# Minibinder variants against a bacterial VRR-NUC domain-containing protein

Target sequence: MSEKEWMAQVLQLADLLGWLCYHTHDSRRSREGFPDLVLAKAGRRTIFAELKTETGATTPAQDRWIATLRAAGDRVFVWRPADLLEVAQTLRE

Starting minibinder: SVQSVFLTILRSFKKFVRENGIKNKSEIRRLADVLTPEVEEELSKAGLSDYIPLFKELLDIVVDSM

Computed backbone of the complex, before any changes:
Amino acid sequence: MSEKEWMAQVLQLADLLGWLCYHTHDSRRSREGFPDLVLAKAGRRTIFAELKTETGATTPAQDRWIATLRAAGDRVFVWRPADLLEVAQTLRE
Amino acid sequence: SVQSVFLTILRSFKKFVRENGIKNKSEIRRLADVLTPEVEEELSKAGLSDYIPLFKELLDIVVDSM
Repeated sequence: MSEKEWMAQVLQLADLLGWLCYHTHDSRRSREGFPDLVLAKAGRRTIFAELKTETGATTPAQDRWIATLRAAGDRVFVWRPADLLEVAQTLRE
Repeated sequence: SVQSVFLTILRSFKKFVRENGIKNKSEIRRLADVLTPEVEEELSKAGLSDYIPLFKELLDIVVDSM
């Protein structure tokens, strides 16, 4: 499954469960390594998510963003297609 | 993909419930119980029985959110 197809599934699932999503349309204009998605819902903690193919690796820039956001107290995930149920469980909470 | 089909089915289910003004959780759950064997049958026919638990878990999560 391509990262593009996986993004579409995550956006559909998030919408189905009542979350607002922001995603970058052109990564060349974004700060290097910033997570692909920001998900928000009233009364819930904001989620940052990096999307990968099943075998895709995070880059050093992505790792720095993930670690920094987590240290700041944010929820940050790396989601792969095999995680679909876990994504849904996270978004249910 | 199979997962995309599941998300389409779940979106249609939620739309059906909303359009018919159904708000009682017990009734929503009963409707989900009617849907489940239909989807199980289709998955079995397609040789995709291993996907049945995934569909049922996703449906449960969606019903809980409604």

All structures and binding effects described here were predicted by computation, and none was measured in a laboratory.

## Variant 1

With Q3->T, L7->Y, L54->M and D64->Y, the binder was predicted to bind far more weakly, so the starting sequence remained the working design. In helix 1, T3 only grazed target L84, where Q3 had rested, while Y7 added target Q12 to its contacts with Q9 and L13. In helix 3, M54 stayed peripheral and Y64 traded a salt bridge with target R92 for simple packing. No single mutation could be blamed.

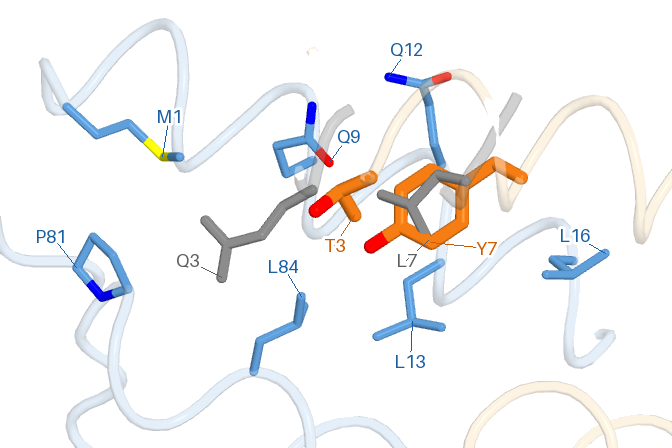
L7->Y and Q3->T near target Q9, Q12, L13 and L84, with old side chains gray, new ones orange and target residues blue. Each close-up shows one of several predicted models, with close polar atoms joined by dashes; the text follows the consensus of the predictions, so the two can differ.

## Variant 2

R11->E left predicted binding about the same and was not kept. R11, in helix 1, had lain against target Q12; the glutamate hydrogen-bonded to it and touched target L16. Binder S4 lost its hydrogen bond to target Q9, possibly offsetting the gain.

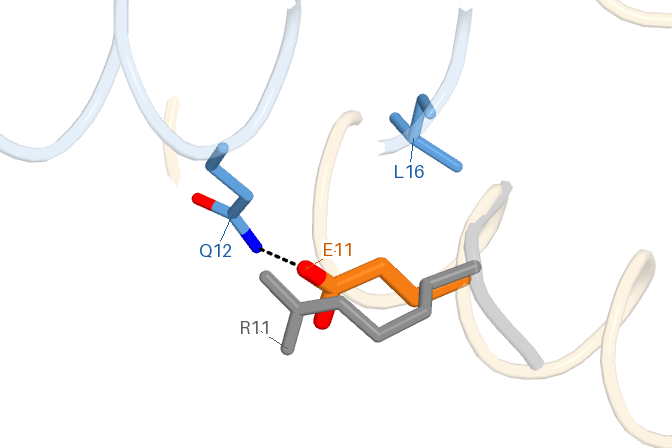
R11->E beside target Q12 and L16.

## Variant 3

The pair K14->P and D60->E was predicted to bind worse. Proline gave up the lysine's hydrogen bond to the target L16 backbone, and may also have distorted helix 1. In helix 3, E60 did not retain the salt bridge to target R92 despite having the same charge.

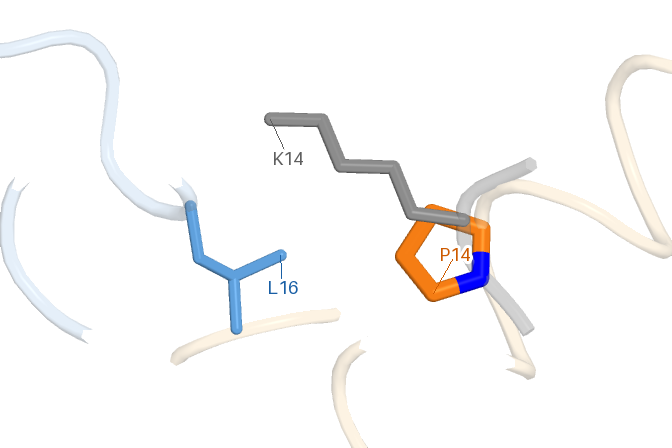
K14->P beside target L16.

## Variant 4

L58->F alone was predicted to bind far worse. The helix 3 leucine had lightly brushed target L84, L85 and A88, and with phenylalanine the binder could not be placed reliably. The ring may have been too bulky for the interface or the binder's own core.

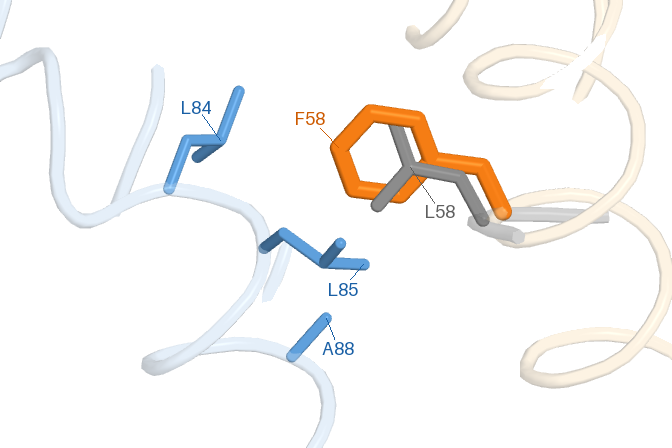
L58->F near target L84, L85 and A88.

## Variant 5

Combining L10->V with L58->M gave a variant predicted to bind much more weakly. L10, in helix 1, had rested against target L16, but the new binding position was too uncertain to read contacts from. Both mutations kept hydrophobic character, suggesting that shape mattered at one or both sites.

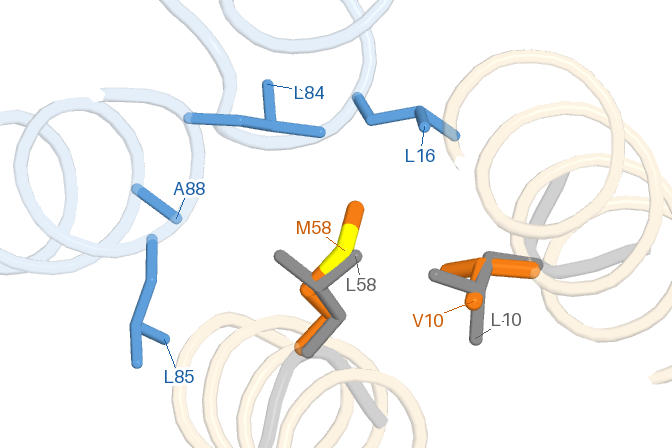
L58->M and L10->V near target L16, L84, L85 and A88.

## Variant 6

A variant carrying S1->I, L10->A, V62->F and D64->E was predicted to bind far worse. The original residues had supplied a hydrogen bond to target Q9 (S1), nonpolar contact with target L16 (L10 and V62) and a salt bridge to target R92 (D64). No dependable arrangement emerged, leaving the cause unresolved.

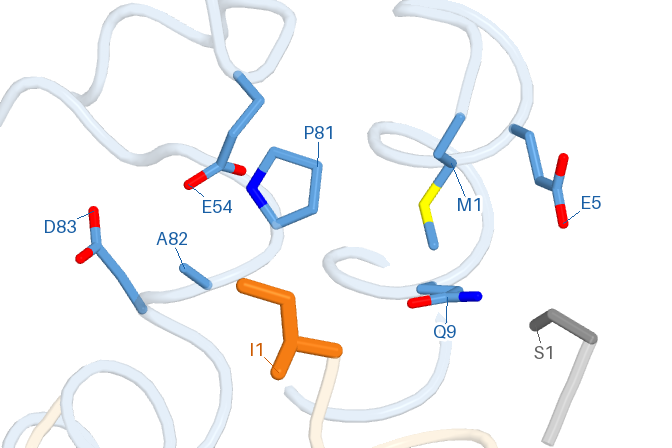
S1->I near target M1, E5 and Q9, with the variant laid onto the earlier design's pose.

## Variant 7

T8->N with K45->R made little difference to predicted binding, and neither was adopted. The new amide in helix 1 hydrogen-bonded to target Q12, which threonine had not, but binder K14 lost its packing against target L16. Position 45, in helix 2, made no lasting contact with either side chain.

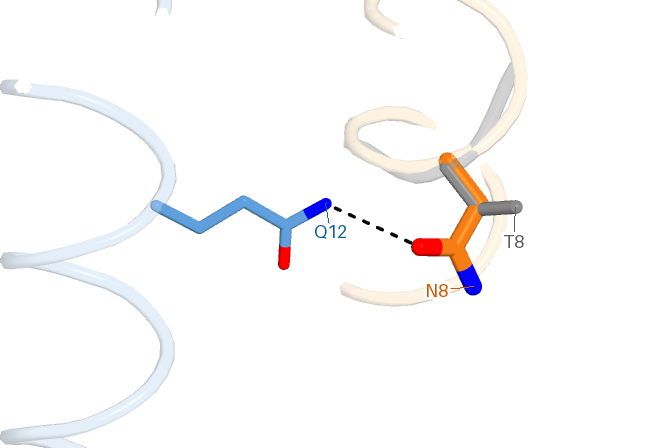
T8->N beside target Q12.

## Variant 8

With R11->Q, the binder was predicted to bind about as tightly as before, and the working design stayed. Like glutamate, glutamine hydrogen-bonded to target Q12 and reached target L16. Position 11 thus seemed to accept positive, negative or neutral polar side chains.

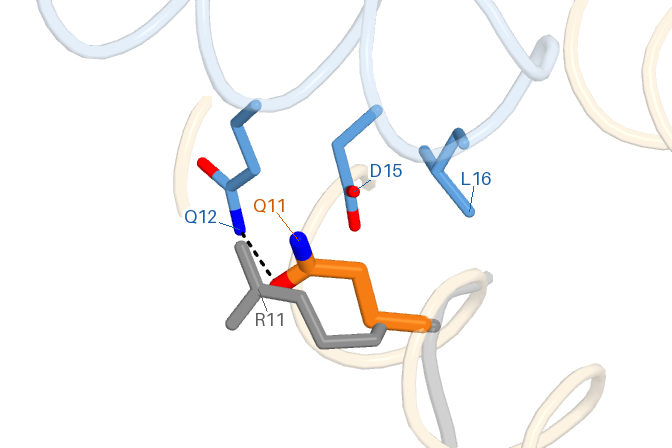
R11->Q near target Q12, D15 and L16.

## Variant 9

Together, V62->F and D64->E were predicted to bind far more weakly. F62 still met target L16, but its helix 3 neighbor I61 lost contact with target L17, perhaps displaced by the ring. The longer E64 also dropped the salt bridge to target R92. Either mutation could have contributed.

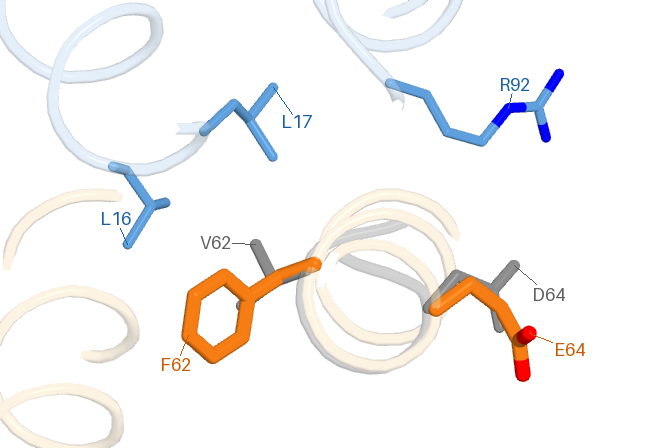
V62->F and D64->E near target L16, L17 and R92.

## Variant 10

The variant with N20->Q and D60->S was predicted to bind better and became the working design. Position 20, in helix 1, had no stable target contact before or after, and S60 gave up the salt bridge to target R92. The contacts did not explain the gain, though that salt bridge appeared dispensable.

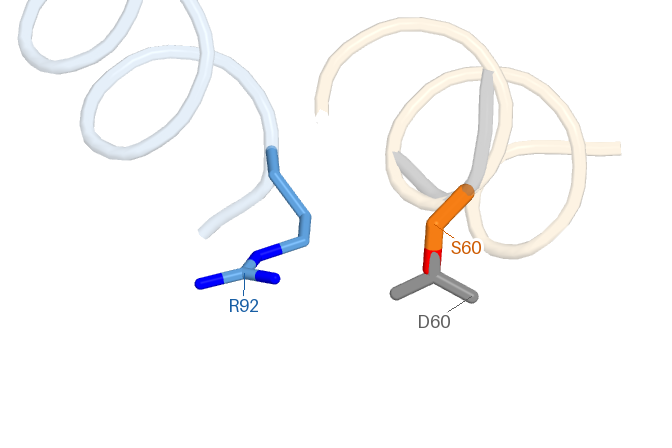
D60->S near target R92.

## Variant 11

Q3->T, now on its own, was predicted to bind more tightly and was carried forward. Like glutamine in the working design, threonine hydrogen-bonded to target Q9 and lay against target L84, while binder L10 and V62 loosened from target L16. A shorter, less flexible side chain may have made the same contacts at lower entropic cost.

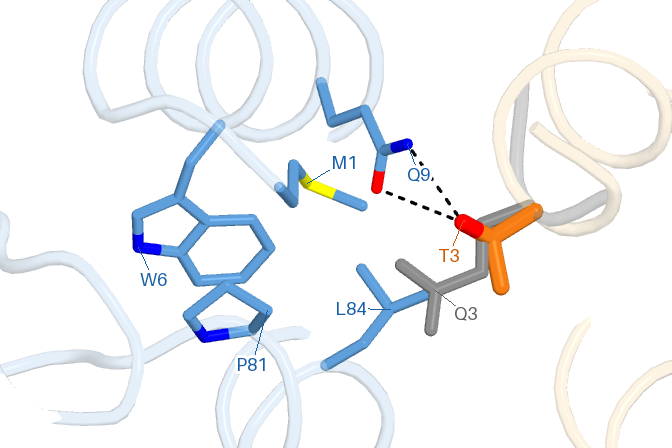
Q3->T near target M1, W6, Q9 and L84.

## Variant 12

Introducing S65->R gave a design predicted to bind worse. Serine, at the end of helix 3, had only skimmed target L16 and L17. Arginine lay against target L17 and R92 and hydrogen-bonded to the R92 backbone, but brought its positive charge close to target R44. Repulsion probably outweighed the added contacts.

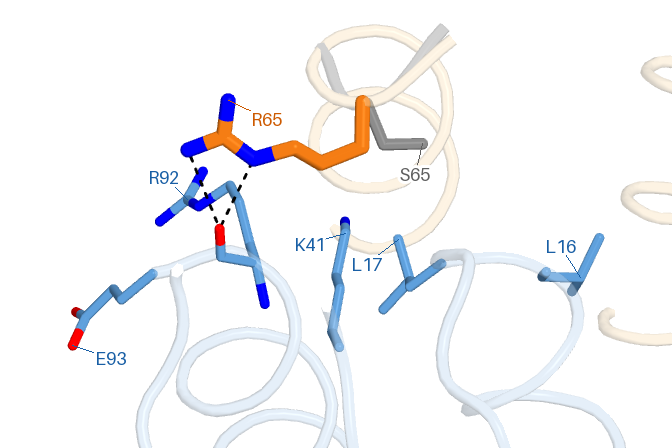
S65->R among target L16, L17, K41, R92 and E93.

## Variant 13

The reversion T3->Q, paired with S4->T, was predicted to bind more weakly. Q3 touched target L84 but lacked the threonine's hydrogen bond to target Q9, whereas T4 preserved the serine's bond to Q9. This fit a preference for threonine at position 3, though T4 was not tested separately.

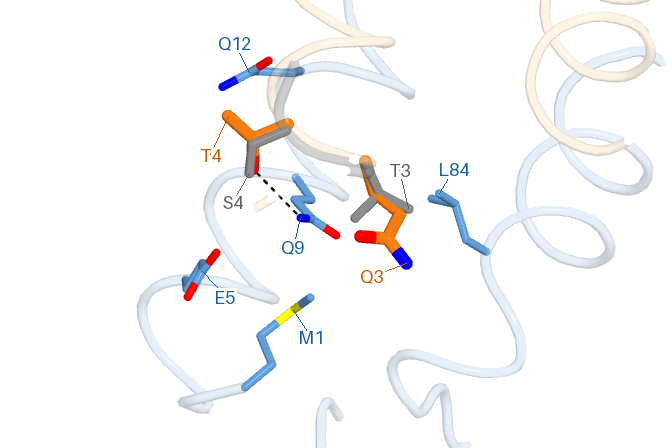
T3->Q and S4->T near target Q9, Q12 and L84.

## Variant 14

S4->T, R11->W, E57->D and V62->F together were predicted to bind much worse. T4 and D57 kept their contacts with target Q9 and L85, respectively, and W11 gained a hydrogen bond to target D15 and firmer contact with L16. As in variant 9, F62 met target L16 while binder I61 lost target L17, hinting at crowding by the phenylalanine.

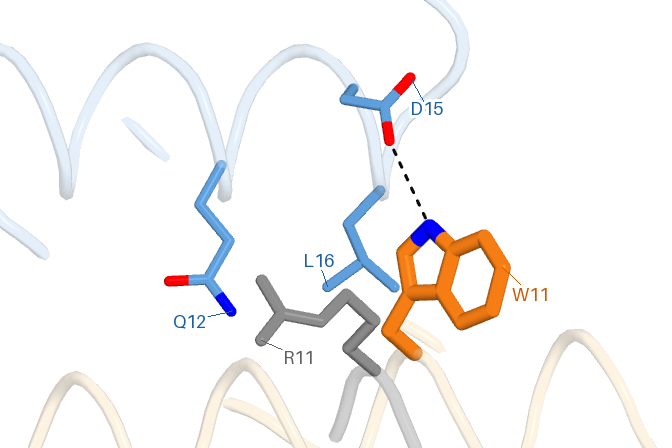
R11->W near target Q12, D15 and L16.

## Variant 15

Predicted binding hardly changed with I61->V, which was not retained. The smaller helix 3 residue still reached target L17, A88 and R92 but lost Q89. Neighbors may have compensated, as binder L58 settled against target L84 and L85, and binder V62 against target L16.

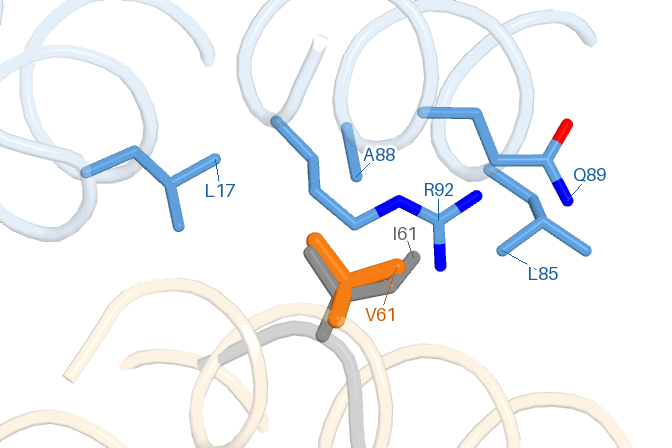
I61->V among target L17, L85, A88, Q89 and R92.

## Variant 16

With I9->A and E19->S, the binder was predicted to bind far worse. Neither helix 1 position engaged the target before or after, yet binder T3 and S4 lost their hydrogen bonds to target Q9, and S4 and T8 bonded to target Q12 instead. The helix seemed to have shifted, perhaps because alanine weakened the binder's internal packing.

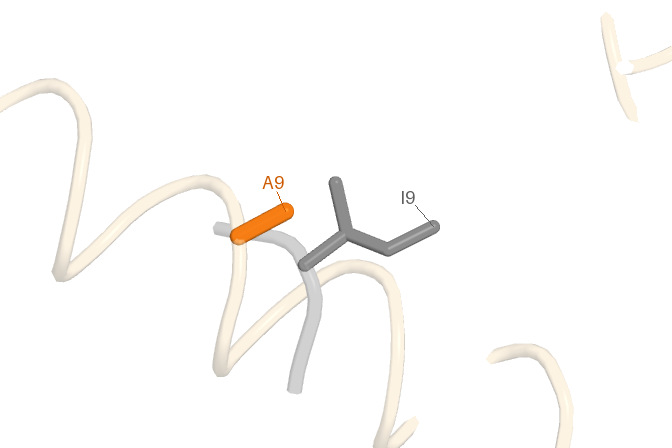
I9->A, with no target residue close enough to be drawn.

## Variant 17

L7->V plus I61->V was predicted to bind much more weakly. L7 had spanned target Q9, Q12 and L13; the shorter valine lost Q9 and L13, lying against Q12 and L16. Binder S4 also switched its hydrogen bond from target Q9 to Q12. Since I61->V alone had been neutral, L7->V was the likelier cause.

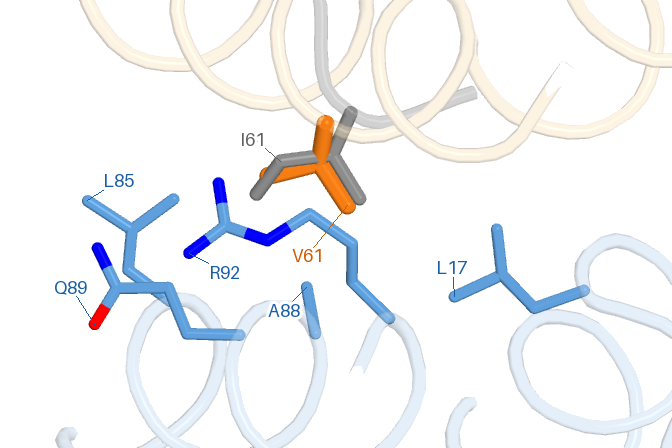
I61->V near target L17, L85, A88, Q89 and R92.

## Variant 18

The combination of T8->N, R11->Q, E57->Q and S65->D was predicted to bind more tightly and became the working design. N8 and Q11 both gained hydrogen bonds to target Q12, and Q57 kept the glutamate's contact with target L85. D65 lay against target L17 and formed salt bridges with target K41 and R92. Charge matching there was a plausible explanation, given the opposite result with arginine, but no variant isolated it.

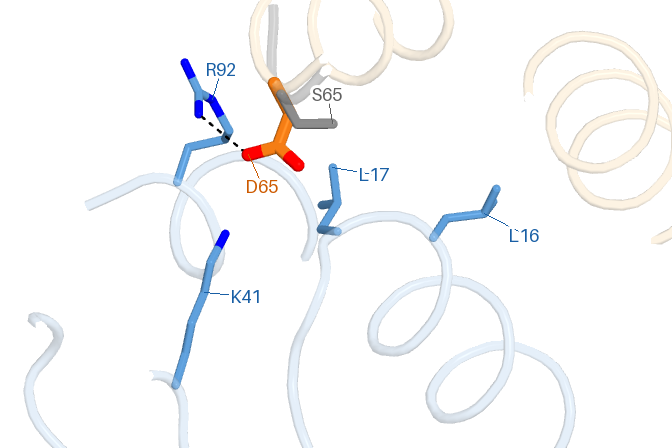
S65->D near target L16, L17, K41 and R92.

## Variant 19

A variant with S1->R, L7->F, L10->M and K14->R was predicted to bind far worse and was dropped. S1 and K14 had hydrogen-bonded to target Q9 and the L16 backbone, respectively, with binder L7 seated between those anchors and L10 just grazing target L16. The larger side chains may have crowded this face, but the binder's placement was too uncertain to tell.

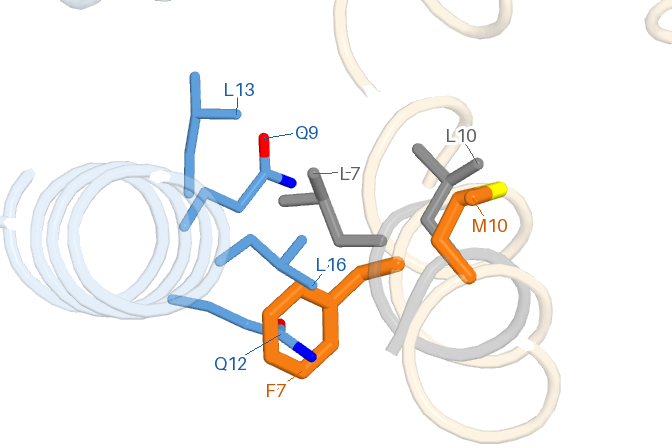
L7->F and L10->M near target Q9, Q12, L13 and L16, with the variant laid onto the earlier design's pose.

## Final design

Variant 18 was the best overall, with a confidently modelled interface, and was predicted to bind far better than the starting binder. It carried Q3->T, T8->N, R11->Q, N20->Q, E57->Q, D60->S and S65->D.

Final sequence: SVTSVFLNILQSFKKFVREQGIKNKSEIRRLADVLTPEVEEELSKAGLSDYIPLFKQLLSIVVDDM

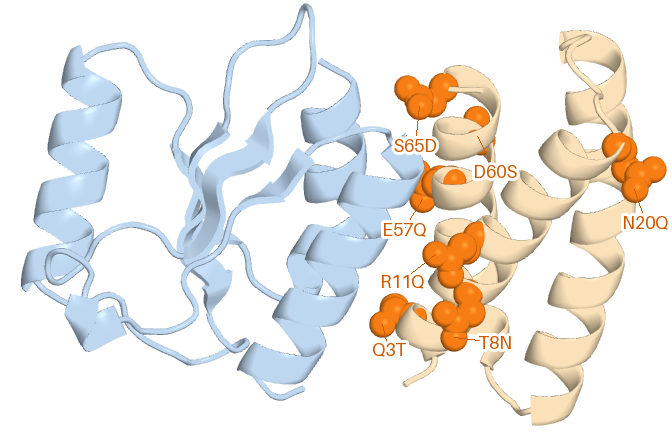
The final complex, with the target pale blue, the binder pale orange and side chains that differ from the start shown as orange spheres.

## What this target wants from a binder

At the start of the binder, the predictions favored small hydroxyl side chains (S1, T3 and S4) hydrogen-bonding to target Q9. Further along helix 1, they favored leucine at position 7 against target L13, and lysine at 14 reaching the target L16 backbone. Amides at 8 and 11 suited target Q12, though they gave no clear gain in earlier variants.

On helix 3, the predictions favored moderately sized aliphatic residues: leucine at 58, beside Q57 against target L85, and isoleucine or valine at 61 against target L17, A88 and R92. An acidic residue at 65 complemented target K41 and R92, while position 60 did not need one.

The clearest things to avoid were phenylalanine at 58 and arginine at 65. Aromatic rings at 7 or 62, valine at 7, proline at 14 and replacements of I9 or L10 also accompanied weaker predicted binding, though always alongside other mutations.